The target is a DUF2190 family protein from Kocuria rhizophila, or possibly one domain of it: MAYQSNPVFEYFNDSDRLTCLAGEDLVGKTFVKLAPSTNPQVPAVVPCAAGDRPFGVAQCDKKKGEKVTVYRRGVVSVTASAALTAGKIATAGANGKAAASTDNTGYGFVLADTANGDDAAVALAL

The starting binder is a nanobody (VHH): EVQLVESGGGLVQAGGSLRLSCVASGIILKDNLLAWYRQPPGNERDWVATILRRRTYYADSVKGRFTVSRDNAKNTLYLQMNSLEPEDTATYYCWDLNHQIWGQGTLVTVSS

Folding the sequences together gives this model.
């Protein structure tokens, strides 16, 4: 199995994923958003900023121009940007890390208490 | 029209049971992340329970007393609430996270 930096952990065997192009350098276990693609048959993604609507979660670290697996559905690890409590709705925070929603809108659901900087188990709702 | 409609709330004595229903129209609940939240009077909305496919998750305060379930044929989310306590008094909301929509809420009042 090839080495992957910052790989997503899948908590169950029912995740959905797509192959995308990295439009910028990507950090695994972070939210990414759609960007204009140079190949109309392959979506391009870039890191989310805080508050962006994500397209998915990057499976591992990738350089601009590389192909990246993006998770669209399932329970996957996403790096937390703050302490998160089980039951919080997750949204994209700074650098695409998982943040707790302040208005009960968002793109995932935190399944377990998670310390700042640790991997959160996030059930994706994209 | 897309909506979630909760029902089954009411006044119940402590120790009693209620079953809440949340019927969806305009969307299909199957395979969605569905949750129950509750809002006690004068407080913020708190998470109660979540169902995702075959898996259920519960807030510590309701574990062992509440059961969340879904009937795909009826497109309905349920919350069975047993051993109710006065602290369970709240308006209960269903939530479909995939579509980011809430129901209107149903009031549960637990008296001693």
């Amino acid at each position: 199995m090839a080495y992957q930096s910052n790989p997503v952990f899948e908590y169950f065997n029912d995740s959905d994923r797509l192959t995308c192009l990295a439009g910028e350098d990507l950090v695994g276990k972070t939210f990414v958003k759609l960007a204009p693609s140079t190949n109309p048959q392959v979506p391009a993604v870039v890191p989310c900023a805080a508050g962006d609507r994500p397209f998915g979660v990057a499976q591992c670290d990738k350089k601009k121009g590389e192909k990246v697996t993006v998770y669209r559905r399932g329970v996957v690890s996403v790096t937390a940007s703050a302490a998160l409590t089980a039951g919080k709705i997750a949204t994209a925070g700074a650098n695409g890390k998982a943040a707790a929603s302040t208005d009960n809108t968002g793109y995932g659901f935190v399944l377990a208490d998670t310390a700042n900087g640790d991997d959160a188990a996030v059930a994706l709702a994209l | 029209e897309v909506q979630l409609v909760e029902s089954g709330g009411g006044l119940v004595q402590a120790g009693g049971s209620l079953r809440l229903s949340c019927v969806a129209s305009g969307i299909i609940l199957k395979d969605n992340l569905l949750a129950w939240y509750r809002q006690p009077p004068g407080n913020e909305r708190d998470w109660v329970a979540t169902i995702l496919r075959r898996r259920t998750y519960y807030a510590d305060s309701v574990k062992g007393r509440f059961t969340v379930s879904r009937d795909n044929a009826k497109n309905t989310l349920y919350l069975q609430m047993n051993s109710l306590e006065p602290e369970d008094t709240a308006t209960y909301y269903c939530w479909d996270l995939n579509h980011q929509i809430w129901g209107q809420g149903t009031l549960v009042t637990v008296s001693s």

The site is a patch of strands and loops. On the target, I89, F109, L111, A123 and A125 offer nonpolar surface, with F12 and the charged D14 and R73 toward one side and the N104–G106 loop toward the other. The nanobody meets it with its CDR loops and framework residues such as Y37 and W47. Numbering is sequential along each chain rather than by an antibody scheme.

Every structure and outcome here is a model's prediction, untested at the bench. Each step makes one mutation in the template, the best design so far, and is judged against it.

## Step 1: R55S

R55, in the binder's CDR2, lies against target F12. The R55S variant, modelled in complex with the target, is seemingly a weaker binder. It finds no reliable pose, so its contacts cannot be read, but serine is probably too short to cover the F12 ring. The starting design remains the template.

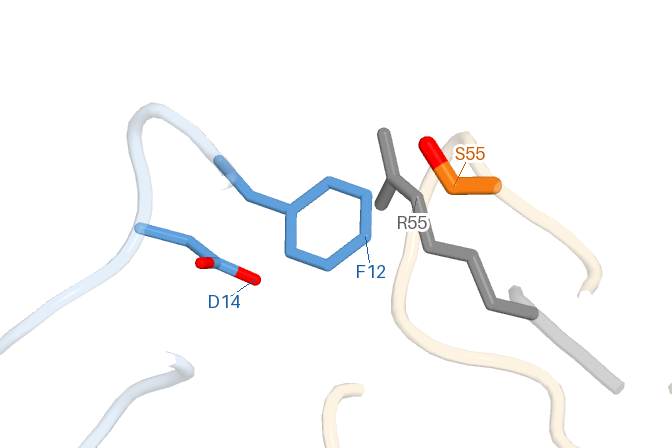
R55S near target F12 and D14, with the old side chain in gray, the new one in orange and target residues in blue. Here and below, any dashes link polar atoms that lie close in one sampled model; only those that persist from model to model count as bonds in the text.

## Step 2: R54Y

The neighboring binder residue, R54, makes no lasting contact with the target. If I had to sum up the predicted effect of R54Y in a word, it'd be neutral. Tyrosine finds no steady partner either, suggesting that this position contributes little to the interface. R54 stays.

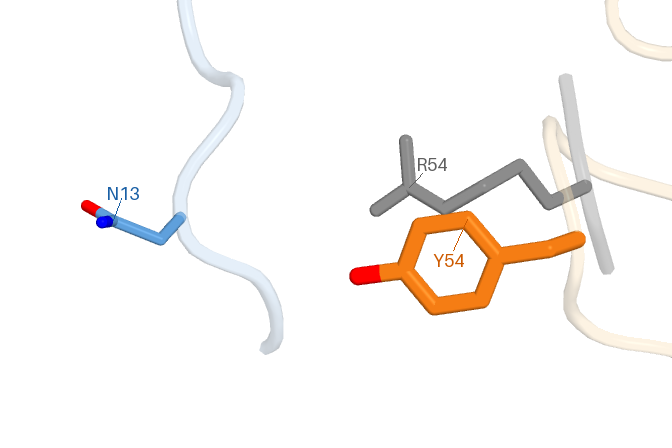
R54Y shown with target N13.

## Step 3: W95Y

W95, at the base of the binder's CDR3, rests on target I89. Per the model, W95Y probably boosts affinity by a large margin. Tyrosine keeps the I89 contact, while binder W102 now reaches I89 too and hydrogen-bonds to the backbone of target N104. Binder L97 loses touch with target A125. A smaller side chain at 95 may give its neighbors room to settle, and W95Y enters the template.

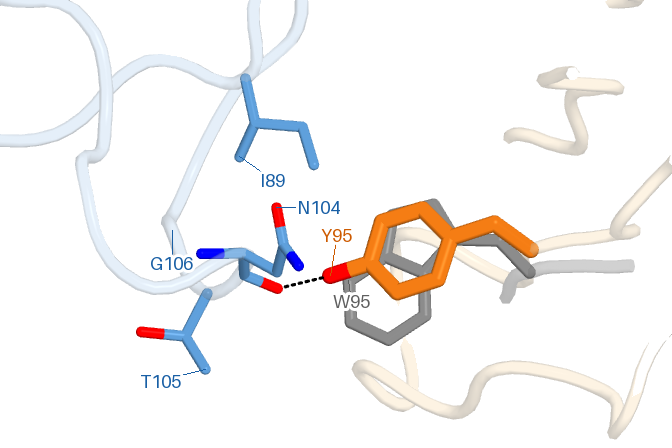
W95Y beside target I89, N104, T105 and G106.

## Step 4: L97E

In the new template, CDR3 residue L97 leans on target F109. Modelled with the target, the L97E variant appears to be a much weaker binder, with no dependable pose. A carboxylate would likely have to shed water against nonpolar surface without gaining a charged partner. Leucine is retained.

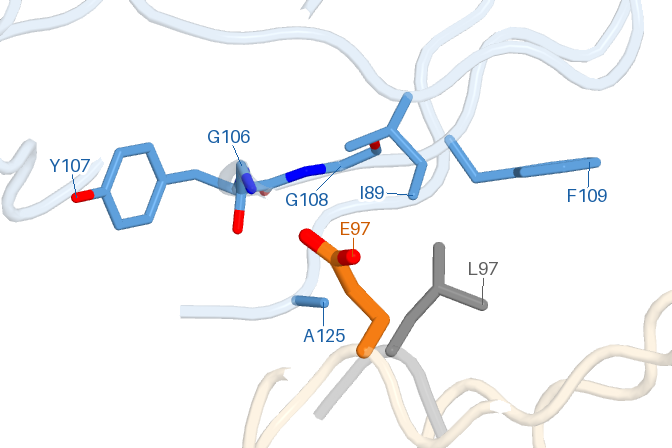
L97E amid target I89, G106, Y107, G108, F109 and A125.

## Step 5: R55L

Binder R55 now forms a salt bridge with target D14 as well as touching F12. In short, the prediction for R55L is much worse. Leucine still meets F12 but cannot pair with D14, and binder W102 slips off target I89. Nonpolar contact alone seems a poor substitute for arginine's combination of reach and charge. The template is unchanged.

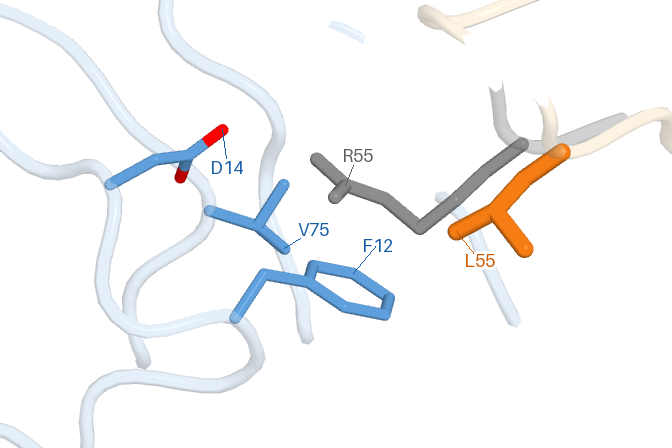
R55L with target F12, D14 and V75.

## Step 6: Y57W

Y57, in the binder's CDR2, sits against target L111. According to the model, Y57W probably leaves affinity about where it was. The larger ring spans target L111 and F12, and the backbone of binder D31 gains a hydrogen bond to target R73. These additions bring no clear benefit, perhaps because tyrosine already covers what matters here. Y57 is kept.

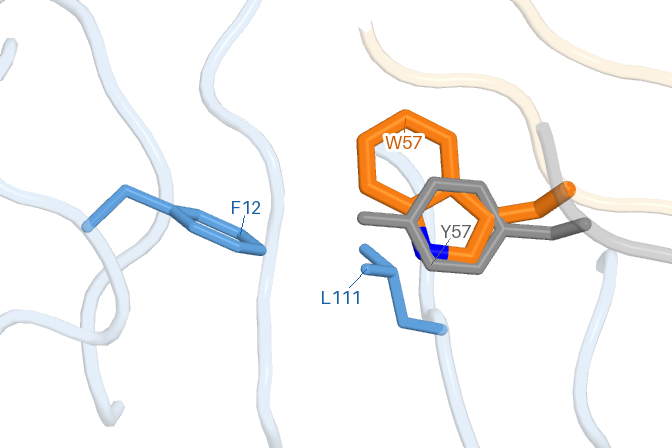
Y57W next to target F12 and L111.

## Step 7: R55Y

This mutation puts an aromatic ring in place of the binder arginine that engages target F12 and D14. The modelled R55Y complex points to weaker binding. Tyrosine preserves the F12 contact but gives up the salt bridge, which suggests again that covering F12 is only part of the job. Arginine stays.

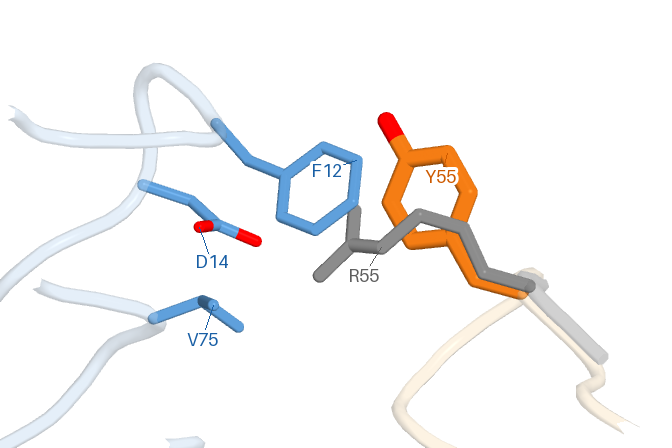
R55Y alongside target F12, D14 and V75.

## Step 8: T50F

Binder T50, in CDR2, touches target F109. My one-word summary of the prediction for T50F would be neutral. Phenylalanine keeps F109 and extends to target A123. There appears to be room for a ring, but the contacts do not explain why filling it earns nothing. The mutation is not carried forward.

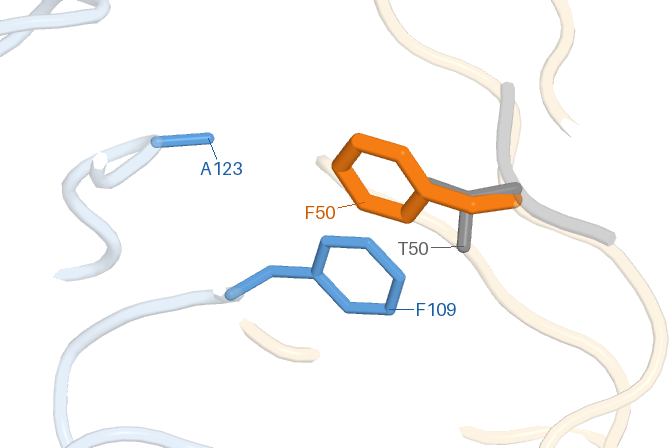
T50F against target F109 and A123.

## Step 9: Q100D

Q100, in the binder's CDR3, hydrogen-bonds to the backbone of target G106. The model suggests that Q100D lowers affinity. Aspartate contacts target T105, but the hydrogen bond is gone. It is shorter than glutamine and lacks the amide's donor group, either of which could account for the loss. The template keeps Q100.

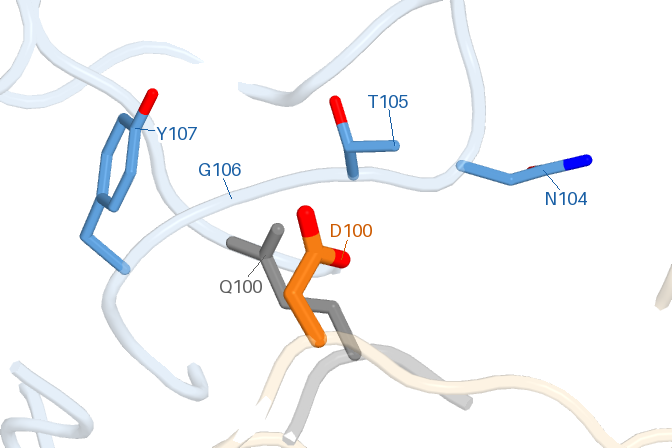
Q100D by target N104, T105, G106 and Y107.

## Step 10: D31N

D31, in the binder's CDR1, starts out in a salt bridge with target R73 but only grazes it in the current template. In the modelled complex, D31N seems no different as a binder. N31 hydrogen-bonds to R73 through its backbone, something any side chain could in principle allow. The negative charge therefore looks dispensable, though D31 remains.

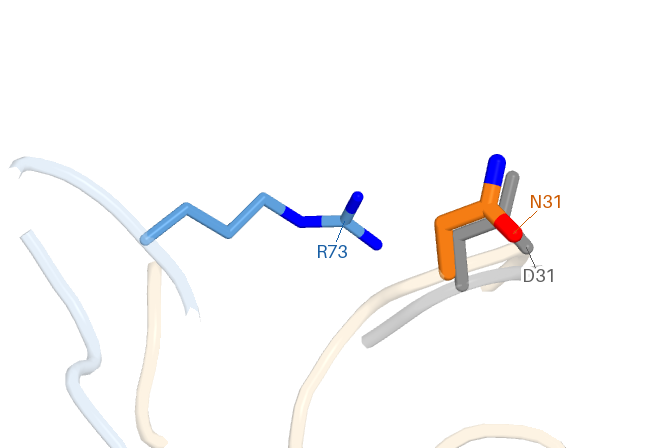
D31N near target R73.

## Step 11: L97R

Here a long, positive side chain replaces the binder leucine that contacts target F109. Put briefly, the computed result for L97R is far worse. The variant has no trustworthy pose. Since glutamate fares similarly, this nonpolar patch probably resists charge of either sign. L97 stays.

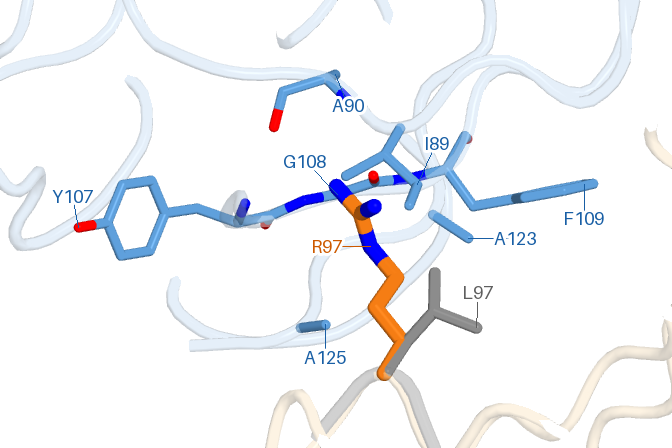
L97R, laid onto the earlier design's pose, among target I89, A90, Y107, G108, F109, A123 and A125.

## Step 12: R55I

Isoleucine is tried in place of binder R55, the partner of target F12 and D14. Per the model, R55I probably weakens binding. F12 is still contacted, but the salt bridge disappears. Elsewhere, binder L97 gains target A125 and binder W102 loses target I89. Each uncharged replacement has trailed arginine, consistent with a role for its charge, so the template keeps it.

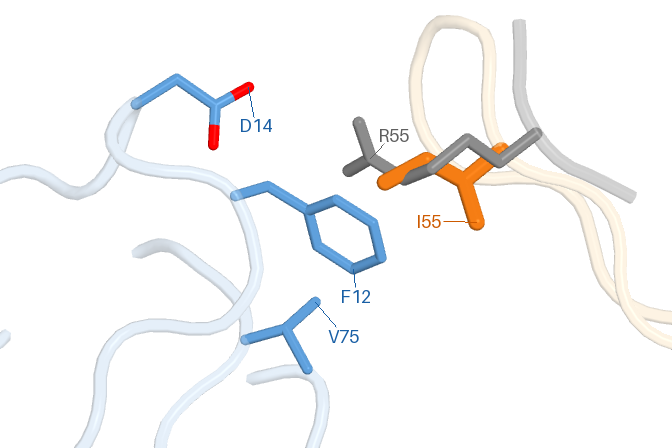
R55I with target F12, D14 and V75.

## Step 13: R53H

R53, in the binder's CDR2, lies along target D14 and forms a salt bridge with it, but also comes close to the like-charged target R73. The R53H variant, as modelled, binds about as well as the template. Histidine merely brushes D14 and avoids the repulsion from R73, so loss and relief may cancel. R53 is retained.

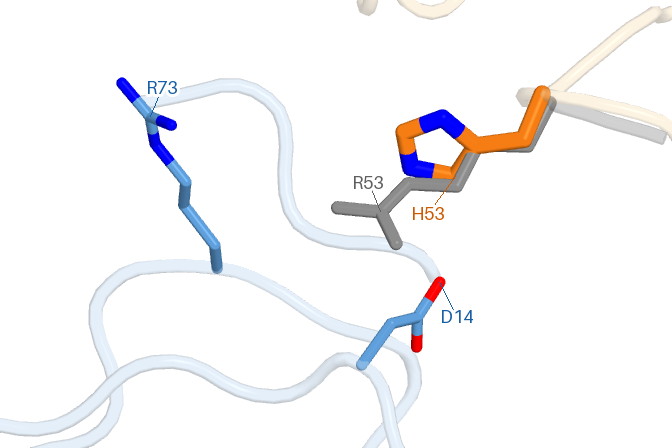
R53H near target D14 and R73.

## Step 14: Y95L

Binder Y95 rests against target I89. In a word, the predicted effect of Y95L is better. Leucine itself hardly reaches I89, but binder L97 trades target F109 for I89, G108 and A125. As in step 3, shrinking residue 95 seems to help by letting a neighbor fit more closely. Y95L passes into the template.

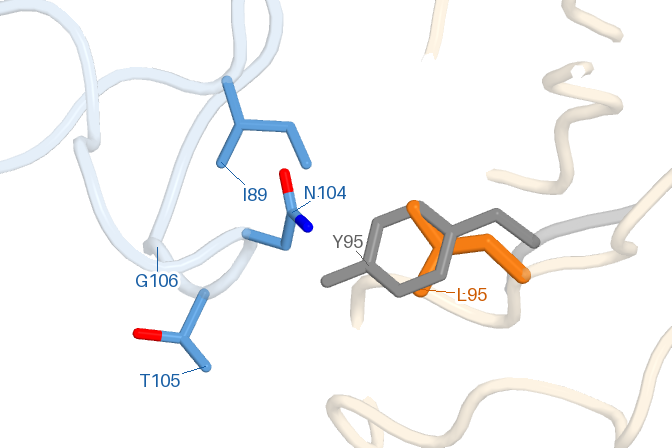
Y95L beside target I89, N104, T105 and G106.

## Step 15: L97F

Binder L97 now nestles against target I89, G108 and A125. By the model's estimate, L97F does not appreciably alter affinity. The ring keeps I89 and G108 and exchanges A125 for F109, while binder L33 makes the opposite exchange. Binder R53 also eases away from target R73. The two nonpolar residues seem to cover much the same surface between them, and L97 stays.

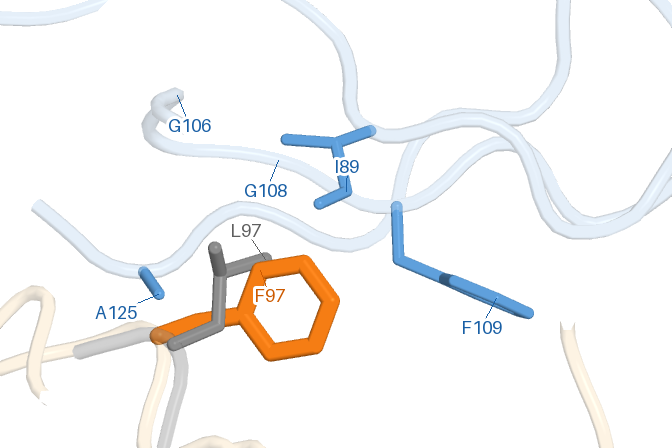
L97F among target I89, G106, G108, F109 and A125.

## Step 16: L97Y

Tyrosine now replaces the same binder leucine, with its contacts to target I89, G108 and A125. Modelled against the target, L97Y looks like a far weaker binder, and no convincing pose emerges. Tyrosine differs from the tolerated phenylalanine only by a hydroxyl, so that group probably lacks either room or a hydrogen-bond partner. The template is unchanged.

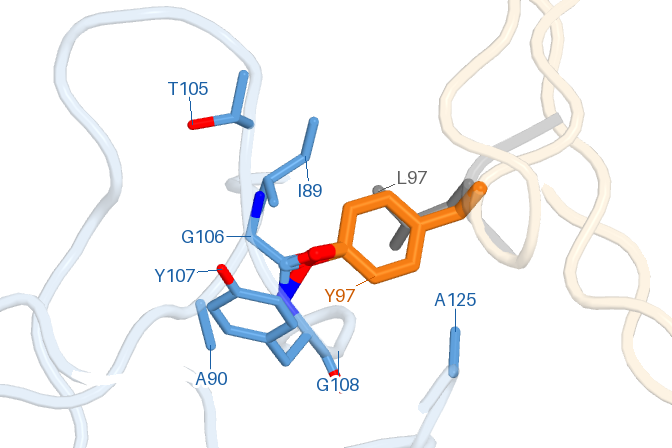
L97Y with target I89, A90, T105, G106, Y107, G108 and A125.

## Step 17: L52Y

L52, in the binder's CDR2, makes only glancing contact with target V75 and A123. Summed up in a word, the prediction for L52Y is better. Tyrosine fits against target G74, V75, A123 and L124 and hydrogen-bonds to the backbones of G74 and L124. Binder L33 also gains target A125, L97 gains target G106, and R53 adds a hydrogen bond to the target's D14 backbone.

The ring probably fills space that leucine leaves open while placing its hydroxyl among polar backbone groups, the kind of partners it may lack at position 97. L52Y joins the template.

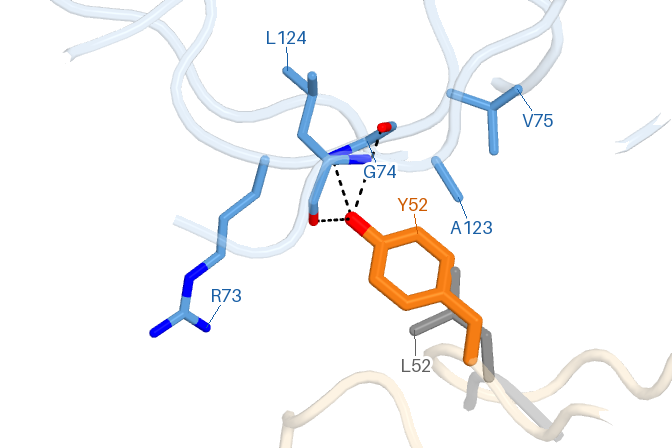
L52Y against target R73, G74, V75, A123 and L124.

## Step 18: L97F

L97F is tried again with Y52 present, where binder L97 contacts target I89, G106, G108 and A125. Per the model, it probably leaves affinity about the same. Phenylalanine touches target I89, G108 and F109, while binder L33 gains G108 and L95 gains I89. Binder Y52 loses its close fit to target L124, and R53 moves away from target R73. Contacts appear to be redistributed without net gain, so leucine stays.

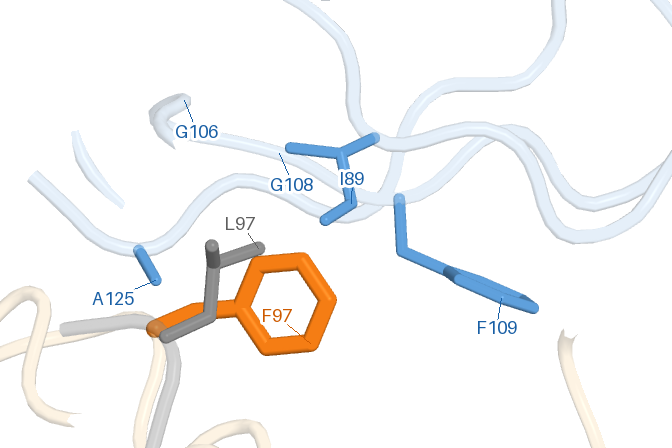
L97F in the Y52 template, with target I89, G106, G108, F109 and A125.

## What the target favors

The best design overall is the template from step 17: EVQLVESGGGLVQAGGSLRLSCVASGIILKDNLLAWYRQPPGNERDWVATIYRRRTYYADSVKGRFTVSRDNAKNTLYLQMNSLEPEDTATYYCLDLNHQIWGQGTLVTVSS

It differs from the start by L52Y and W95L, the latter reached through tyrosine. It is predicted to bind far better than the starting design, and its modelled interface is a confident one.

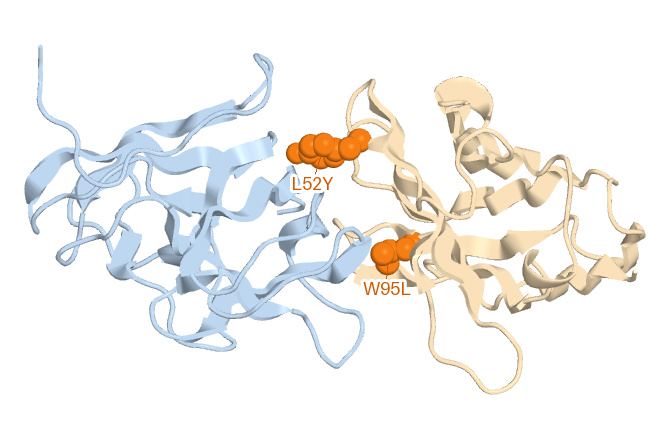
The final complex, with the target in pale blue, the binder in pale orange and side chains that differ from the start as orange spheres.

The predictions favor nonpolar cover over the target's I89, G108, F109 and A125. Binder position 97 is central here and accepts leucine or phenylalanine. Position 95 does best with leucine among the residues tried, apparently leaving room for L97 and W102. Binder L33, Y37, W47 and W102 also contact this region, although they are never mutated and their preferences are unknown.

Around that core, the models favor well-placed polar groups on the binder: tyrosine at 52 for the target's G74 and L124 backbone, arginine at 55 for target F12 and D14, and glutamine at 100 for the target's G106 backbone. Binder positions 31, 50, 53, 54 and 57 each tolerate the one replacement tried, with no gain, so added contact alone is no promise of improvement.

The choices to avoid, as predicted, are charge or a tyrosine hydroxyl at 97, a bulky ring at 95, an uncharged replacement for R55 and aspartate at 100.